# A helical minibinder against a winged helix-turn-helix regulator

The target is a winged helix-turn-helix transcriptional regulator from Zhenhengia: MTLAIQIFKALSDETRVTILLLLAQQNVCAKGISKRLNISEAAVSQHIKILKEAGIIIGYKQGYRVHYSVNEDTLNTLITFINDLKVSVSSVKDTSCPMRENCPKTCCHLKTQGGE

The starting binder is a 71-residue miniprotein: QSVADLSPEERRILRRHMRRFFRVLIRLILRRALSEGIMNRAEVRVLRRELREYFRGIMRAAGLLDEDDAA

Predicted starting complex, target first:
């Protein structure tokens, strides 16, 4: 099964996407995830296993606990895959910058994409 | 790795998971926008439609949407 299928399968669950978004802001351990999402540590462990197996997050030891961070290489792979899909559509669209209403010339390298 | 390199079965699997992922993203984005007061319910309904059409357009261009998708 291709890497893209594995990533999308792991992210086809609201709780796992929420965990990913939390870890994008702050590296935390499973107990920290459990507290912030108000779900059991057992449920967190199951979701963490799936996210780790898809390569979306990385575990590392910090003190007495394993902490988790987003795997940027995997996110870049996903972004590249989505961009490849957009190239096949590019003949009918003109977007070149996600903030096209007020895009200073210098923002294209430091862009942030909103949820819209 | 390109969509054109996938078998028909792999395309069906990819379509299923991508559609679910986009649905999750739309729900999370809109729920957040509504709860933070950024958008009202009427604006959320419009954005939901626009996001659905945008993601469907991506999948159609990649050859992941066709007539057997109607089920």
């Amino acid at each position: 099964m291709t890497l893209a299928i594995q990533i999308f399968k792991a992210l086809s669950d609201e709780t796992r996407v929420t965990i990913l978004l939390l870890l994008a802001q702050q590296n935390v351990c499973a107990k920290g995830i459990s507290k912030r999402l108000n779900i059991s540590e057992a449920a967190v462990s199951q979701h963490i296993k799936i996210l780790k197996e898809a390569g979306i997050i990385i575990g590392y030891k910090q003190g007495y606990r394993v902490h988790y961070s987003v795997n940027e290489d995997t996110l870049n792979t996903l972004i590249t895959f989505i961009n490849d899909l957009k190239v096949s559509v590019s003949s009918v669209k003109d977007t070149s910058c996600p903030m096209r209403e007020n895009c200073p010339k210098t923002c294209c390298h430091l862009k942030t994409q909103g949820g819209e | 790795q390109s969509v054109a390199d996938l078998s028909p079965e792999e395309r069906r699997i990819l379509r299923r998971h991508m559609r679910r992922f986009f649905r999750v993203l739309i729900r999370l984005i809109l729920r957040r926008a509504l709860s933070e007061g950024i958008m009202n319910r009427a604006e959320v309904r419009v954005l939901r439609r626009e996001l659905r059409e945008y993601f469907r357009g991506i999948m159609r261009a990649a050859g992941l949407l066709d007539e057997d998708d109607a089920a």

The site lies along the target's N-terminal region, from Thr2 to Leu21, and a later stretch that includes Phe81 and Leu85. It is mostly helical and mixes nonpolar, polar and charged side chains. The binder consists of an N-terminal loop and two helices. All structures and binding effects described here are predicted by computation, and none has been measured. Each mutant is made from the running best and compared with it.

## The N-terminal loop and the first helix

L6Y changes a leucine in the binder's opening loop. The starting design has no reliably placed complex, so Leu6 has no known partners. In the L6Y variant, the binder's predicted hold on the target is stronger, and it becomes the running best. Tyr6 rests against the target's Thr2 and Phe81, and its broad ring plausibly helps settle the loop between them.

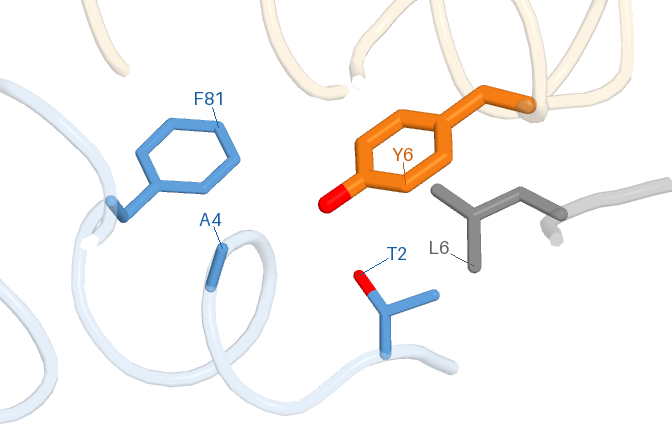
L6Y is shown with the old side chain in gray, the new one in orange, and the target's Thr2, Ala4 and Phe81 in blue. Each close-up shows one of several predicted models, with close polar atoms joined by dashes; some don't hold up in repeat predictions, and the text doesn't count them.

H17S shortens a first-helix histidine that touches the target's Phe8 and Lys9. Following this mutation, the target is expected to be bound about as well as by the running best, which stays in place. Serine keeps both neighbors, and the binder's Ile13 now reaches Lys9, perhaps making up for the lost ring.

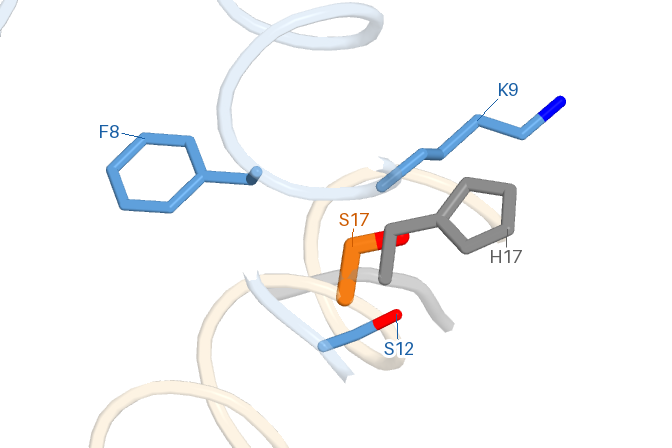
H17S is shown beside the target's Phe8, Lys9 and Ser12.

V24R, L28V, A42M and F55P come together. The binder's Val24 and Leu28 both meet the target's Glu14 and Val17, and Val24 also meets Asp13. Ala42 and Phe55, in the second helix, make no lasting contact. The mutant is predicted to associate far less readily than the running best and is discarded. It has no dependable placement. Arginine could crowd the interface and proline could break the helix, but the effects cannot be separated.

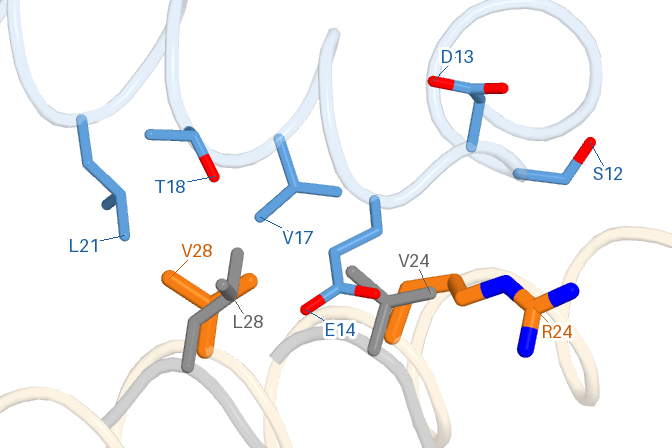
V24R and L28V are shown with the target's Ser12, Asp13, Glu14, Val17, Thr18 and Leu21.

L14Y replaces a first-helix leucine seated among the target's Ile5, Phe8 and Phe81. In this variant, the computed hold is far weaker, so leucine stays. The complex is no longer well defined. A nonpolar recess that suits leucine probably cannot accommodate a longer, rigid ring with a hydroxyl group.

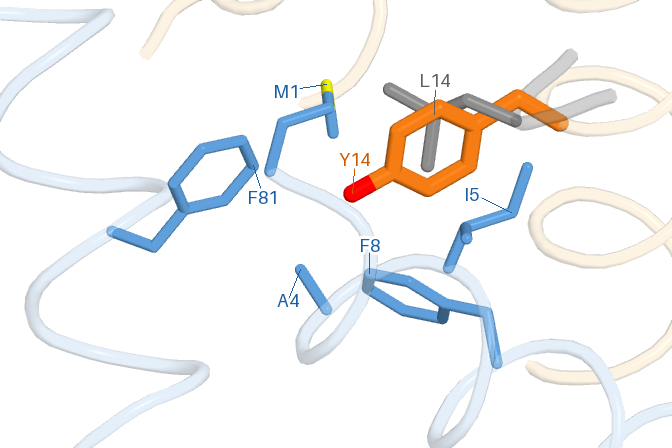
L14Y is shown with the target's Met1, Ala4, Ile5, Phe8 and Phe81.

## The second helix and the edges of the site

V46H alters a second-helix valine that has no stable partner on the target. Following V46H, the target is predicted to be bound better, and the mutation joins Tyr6 in the running best. The binder shifts its position, yet His46 finds no stable partner either. The contacts do not explain the gain.

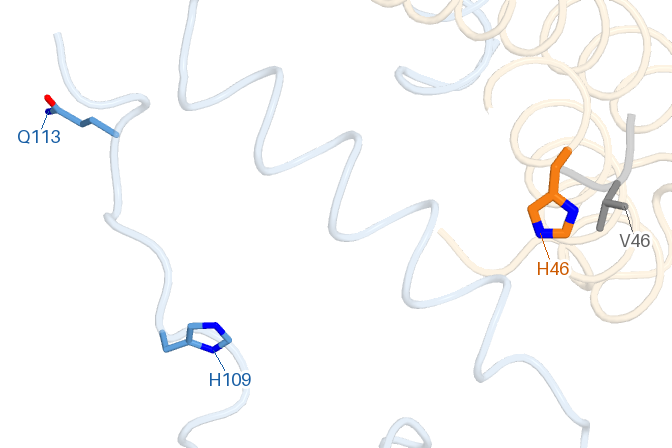
V46H is shown with the target's His109 and Gln113.

Y6L restores the original loop residue. At this stage Tyr6 forms a hydrogen bond with the target's Thr2 and lies against Thr2 and Ile5. The mutant is expected to associate less readily than the running best, so tyrosine is retained. Leu6 keeps Ile5 but loses Thr2, and the binder's Val3 parts from the target's Leu85. Tyrosine thus appears to steady the loop beyond its own position.

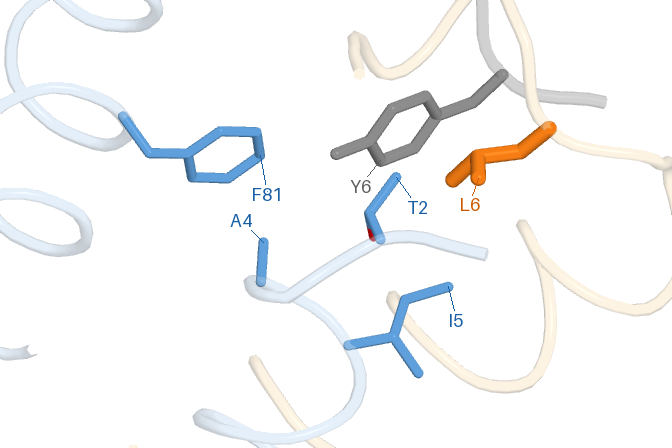
Y6L is shown with the target's Thr2, Ala4, Ile5 and Phe81.

R31K exchanges one positive side chain for another in the first helix, where Arg31 forms a salt bridge with the target's Glu14. In the R31K variant, the modelled hold is essentially unchanged, and arginine remains. The shorter lysine makes no persistent contact, which suggests that this bridge contributes little. Exposed ion pairs often do, because water competes for both charges.

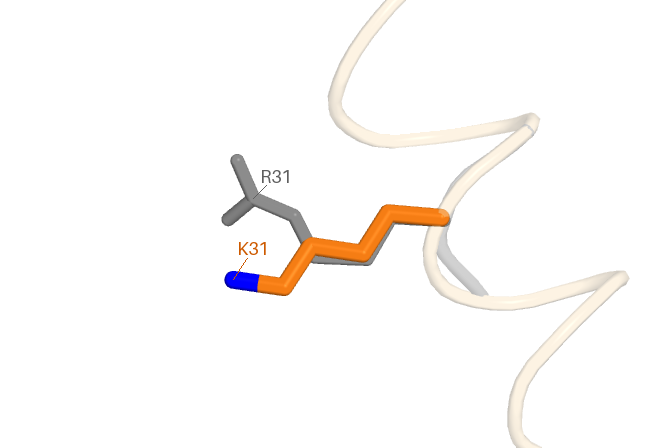
R31K is shown with the old binder laid onto the new pose and no target residue close enough to draw.

Y54L removes an aromatic ring from the second helix, where Tyr54 only grazes the target's Lys86. Following Y54L, the target is predicted to be bound far worse than by the running best, and the mutation is dropped. No reliable arrangement of the two proteins emerges. So faint a contact hardly explains the loss, and the tyrosine may instead support the binder's own structure.

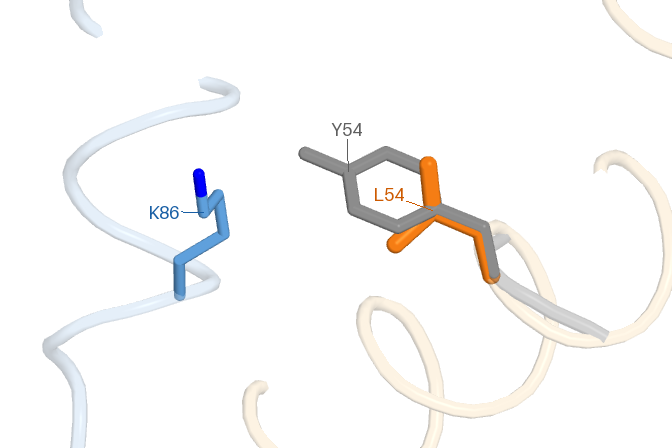
Y54L is shown near the target's Lys86, with the variant laid onto the earlier design's pose.

Y6Q puts a flexible amide in place of the loop tyrosine that contacts the target's Thr2 and Ile5. This mutant is computed to associate far less readily and is set aside. Its position on the target is uncertain. Glutamine can form hydrogen bonds, yet it fares worse than leucine, so nonpolar surface seems to be the first requirement here. Tyrosine offers that surface together with a hydroxyl.

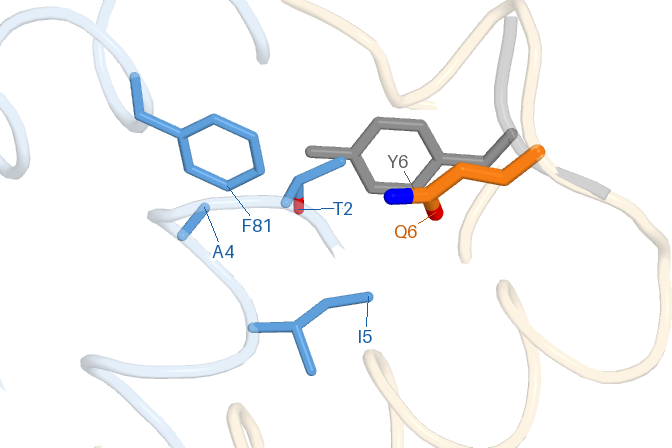
Y6Q is laid onto the earlier design's pose, beside the target's Thr2, Ala4, Ile5 and Phe81.

Y54T places a small hydroxyl-bearing residue where the binder's tyrosine brushes the target's Lys86. In this variant, the predicted hold is far weaker, and Tyr54 stays. Again no trustworthy complex results. Neither leucine's nonpolar bulk nor threonine's hydroxyl substitutes for tyrosine, which points to a role for the ring, although the target contacts do not reveal it.

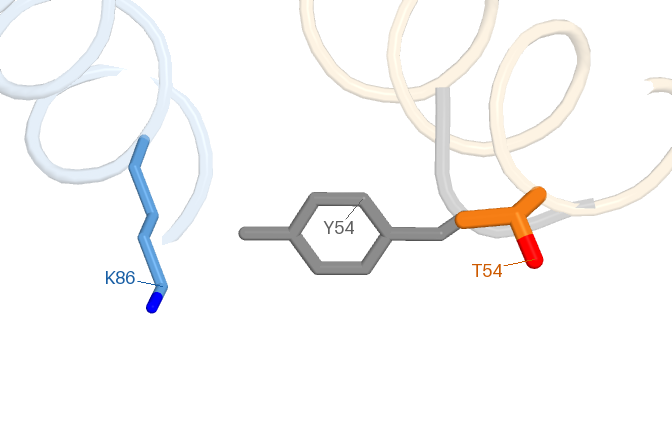
Y54T is shown near the target's Lys86.

## Along the first helix

H17V replaces a binder histidine that now touches the target's Phe8, Lys9 and Ser12 and is hydrogen-bonded to Ser12. Following H17V, the target is expected to be bound far worse, so the running best stands. The mutant has no settled placement. Serine is tolerated here in an earlier background, so small size is an unlikely cause. Valine branches close to the backbone, which may suit this tight helical position poorly.

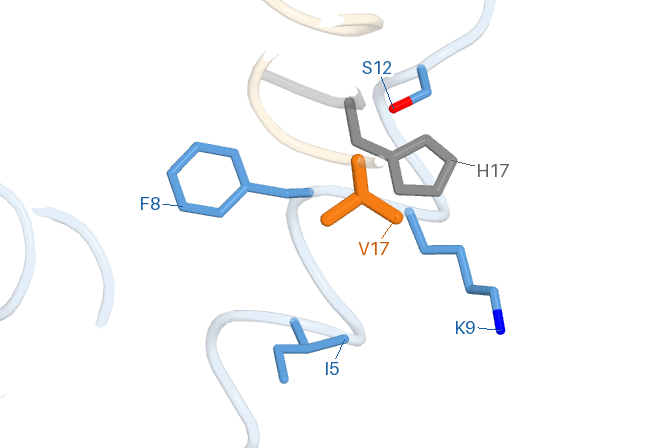
H17V is shown with the target's Ile5, Phe8, Lys9 and Ser12.

E10P, L14M, I29V and I58K are combined. The binder's Glu10 leans on the target's Ile5, and Leu14 sits among Ile5, Phe8 and Phe81. Ile29 has no regular partner, while Ile58 in the second helix skims Ile82 and Lys86. The mutant is predicted to associate far less readily and is not kept. The complex cannot be placed with confidence. A helical proline, a reshaped side chain at 14 and a new charge at 58 are all possible causes, and none is isolated.

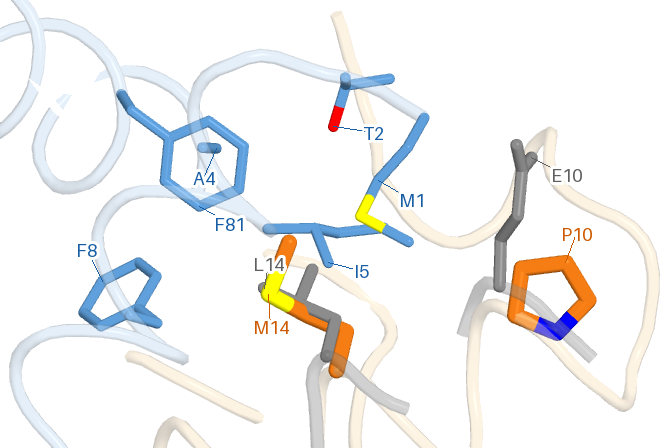
L14M and E10P are laid onto the earlier design's pose, with the target's Met1, Thr2, Ala4, Ile5, Phe8 and Phe81.

I29R puts a long, charged side chain in place of the first-helix isoleucine that makes no lasting target contact. In the I29R variant, the computed hold is stronger, and it becomes the running best. Arg29 lies against the target's Leu21 and forms a salt bridge with Glu116. The binder also shifts, bringing its Phe22 onto the target's Ile82. Arginine probably helps because it pairs a nonpolar stem with a far-reaching charge, though the shift may contribute too.

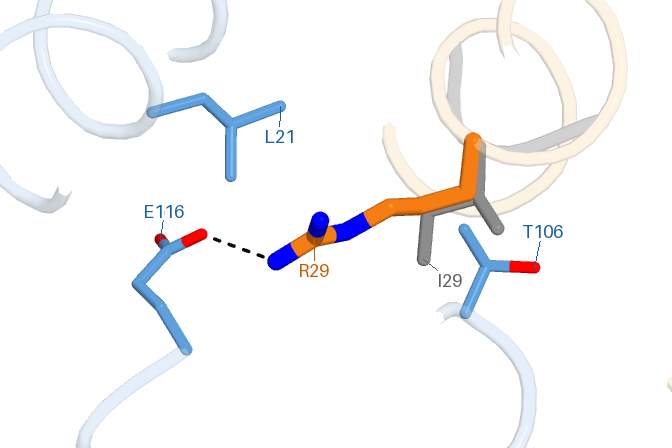
I29R is shown with the target's Leu21, Thr106 and Glu116, the old binder being laid onto the new pose.

## The binder's termini and its helical face

Q1Y changes the binder's first residue, which lightly touches the target's Thr2 and Phe81. Following Q1Y, the target is predicted to be bound far worse, and glutamine is kept. Tyr1 only skims the target's Asp84. The binder's Arg20 gains a hydrogen bond to the backbone of Ser12, but its Phe22 leaves Ile82. The ring may disturb how the binder sits, although these small changes do not fully account for so large a loss.

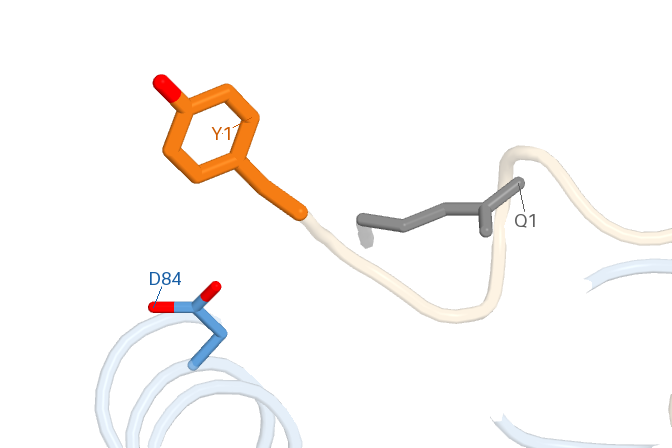
Q1Y is shown near the target's Asp84, with the old binder laid onto the new pose.

V3L, H17Y, M18Y and R20V all alter binder residues in contact with the target. Val3 meets Phe81 and Leu85, and Met18 meets Phe8 and Phe81. His17 touches Phe8 and Lys9 and hydrogen-bonds to Ser12, which Arg20 also touches. The mutant is expected to associate far less readily and is discarded. It lacks a credible placement. Enlarging several side chains around Phe8 and Phe81 may overfill the interface, but no single mutation can be blamed.

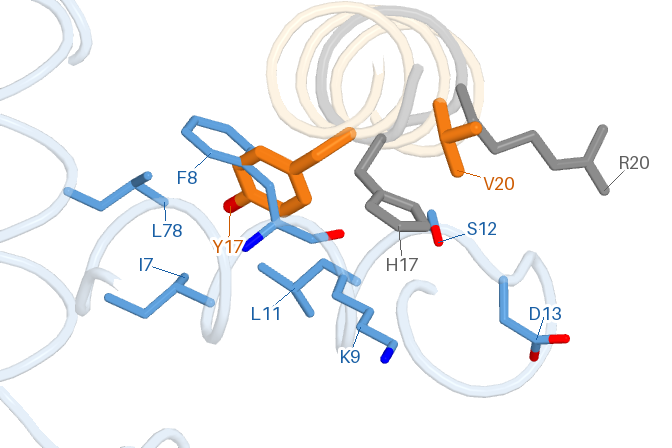
H17Y and R20V are laid onto the earlier design's pose, with the target's Ile7, Phe8, Lys9, Leu11, Ser12, Asp13 and Leu78.

H17Y is next combined with L30A, H46V and A61S. The binder's His17 has the same partners, Phe8, Lys9 and Ser12. Leu30 and His46 have no stable ones, and Ala61 rests on the target's Val89. In this variant, the predicted hold is stronger, and all four mutations enter the running best.

Tyr17 lies against Phe8 and Lys9 without the bond to Ser12. Ala30 and Val46 remain out of steady contact, and Ser61 grazes Leu85. As the binder shifts, its Val24 gains the target's Asp13, while Phe22 loses Ile82, and Leu25 and Leu28 lose Leu21. The tyrosine ring may suit Phe8 and the nonpolar stem of Lys9, but the credit belongs to the set. Evidently Tyr17 can be accommodated, and His46 is dispensable in this combination.

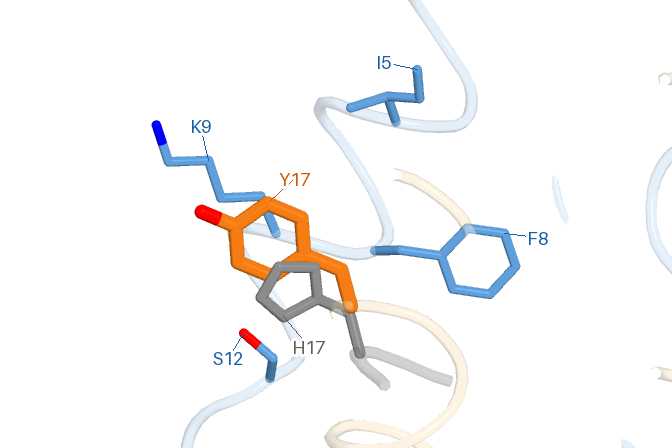
H17Y is shown with the target's Ile5, Phe8, Lys9 and Ser12.

S35R lengthens a first-helix serine that has no regular contact with the target. Following S35R, the target is computed to be bound about as well as by the running best, so serine stays. Arg35 finds no partner either, and a charge so far from the target probably has little to act on.

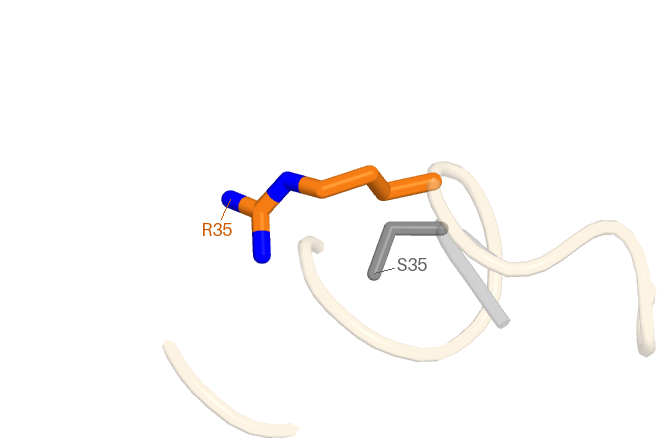
S35R is shown with no target residue close enough to draw.

## The interface as a whole

The best design carries L6Y, H17Y, I29R, L30A and A61S, with position 46 back to valine. It has a confidently modelled interface and is predicted to bind far better than the start.

Its sequence is: QSVADYSPEERRILRRYMRRFFRVLIRLRARRALSEGIMNRAEVRVLRRELREYFRGIMRSAGLLDEDDAA

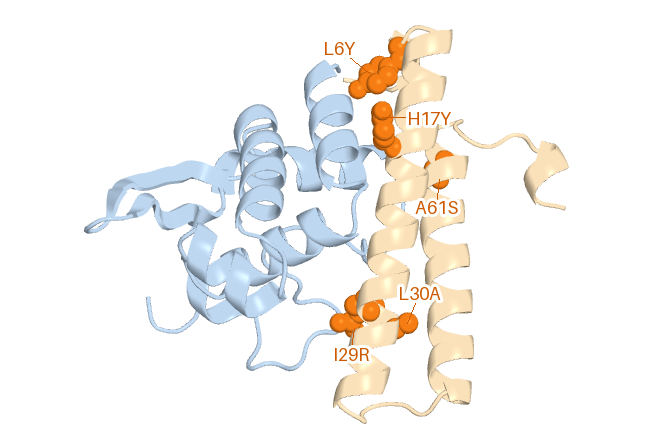
The whole final complex is shown with the target in pale blue, the binder in pale orange, and side chains that differ from the start as orange spheres.

The predictions favor a binder that covers the target's nonpolar Ile5, Phe8, Phe81 and Leu85 with closely fitted side chains. Leu14 is central, supported by Val3, Met18 and Phe21, while Ile58 and Ala62 meet Leu85 from the second helix. Tyrosine is the favored residue at position 6, beside Ile5. Position 17, facing Phe8 and Lys9, accepts histidine or serine, and tyrosine in the final combination.

Farther along, the binder's Val24 and Leu28 cover the target's Val17, and Arg27 and Arg31 pair with Glu14, although the Arg31 bridge appears expendable. Arginine is favored over isoleucine at 29, even though its contacts are not among those of the final interface.

The predictions disfavor tyrosine at 1 or 14, glutamine or leucine at 6, valine at 17, and leucine or threonine in place of Tyr54. Helical prolines appear only in combinations that fare badly, so they are suspect but untested alone. Positions that scarcely touch the target, such as 1 and 54, cannot be assumed free to change.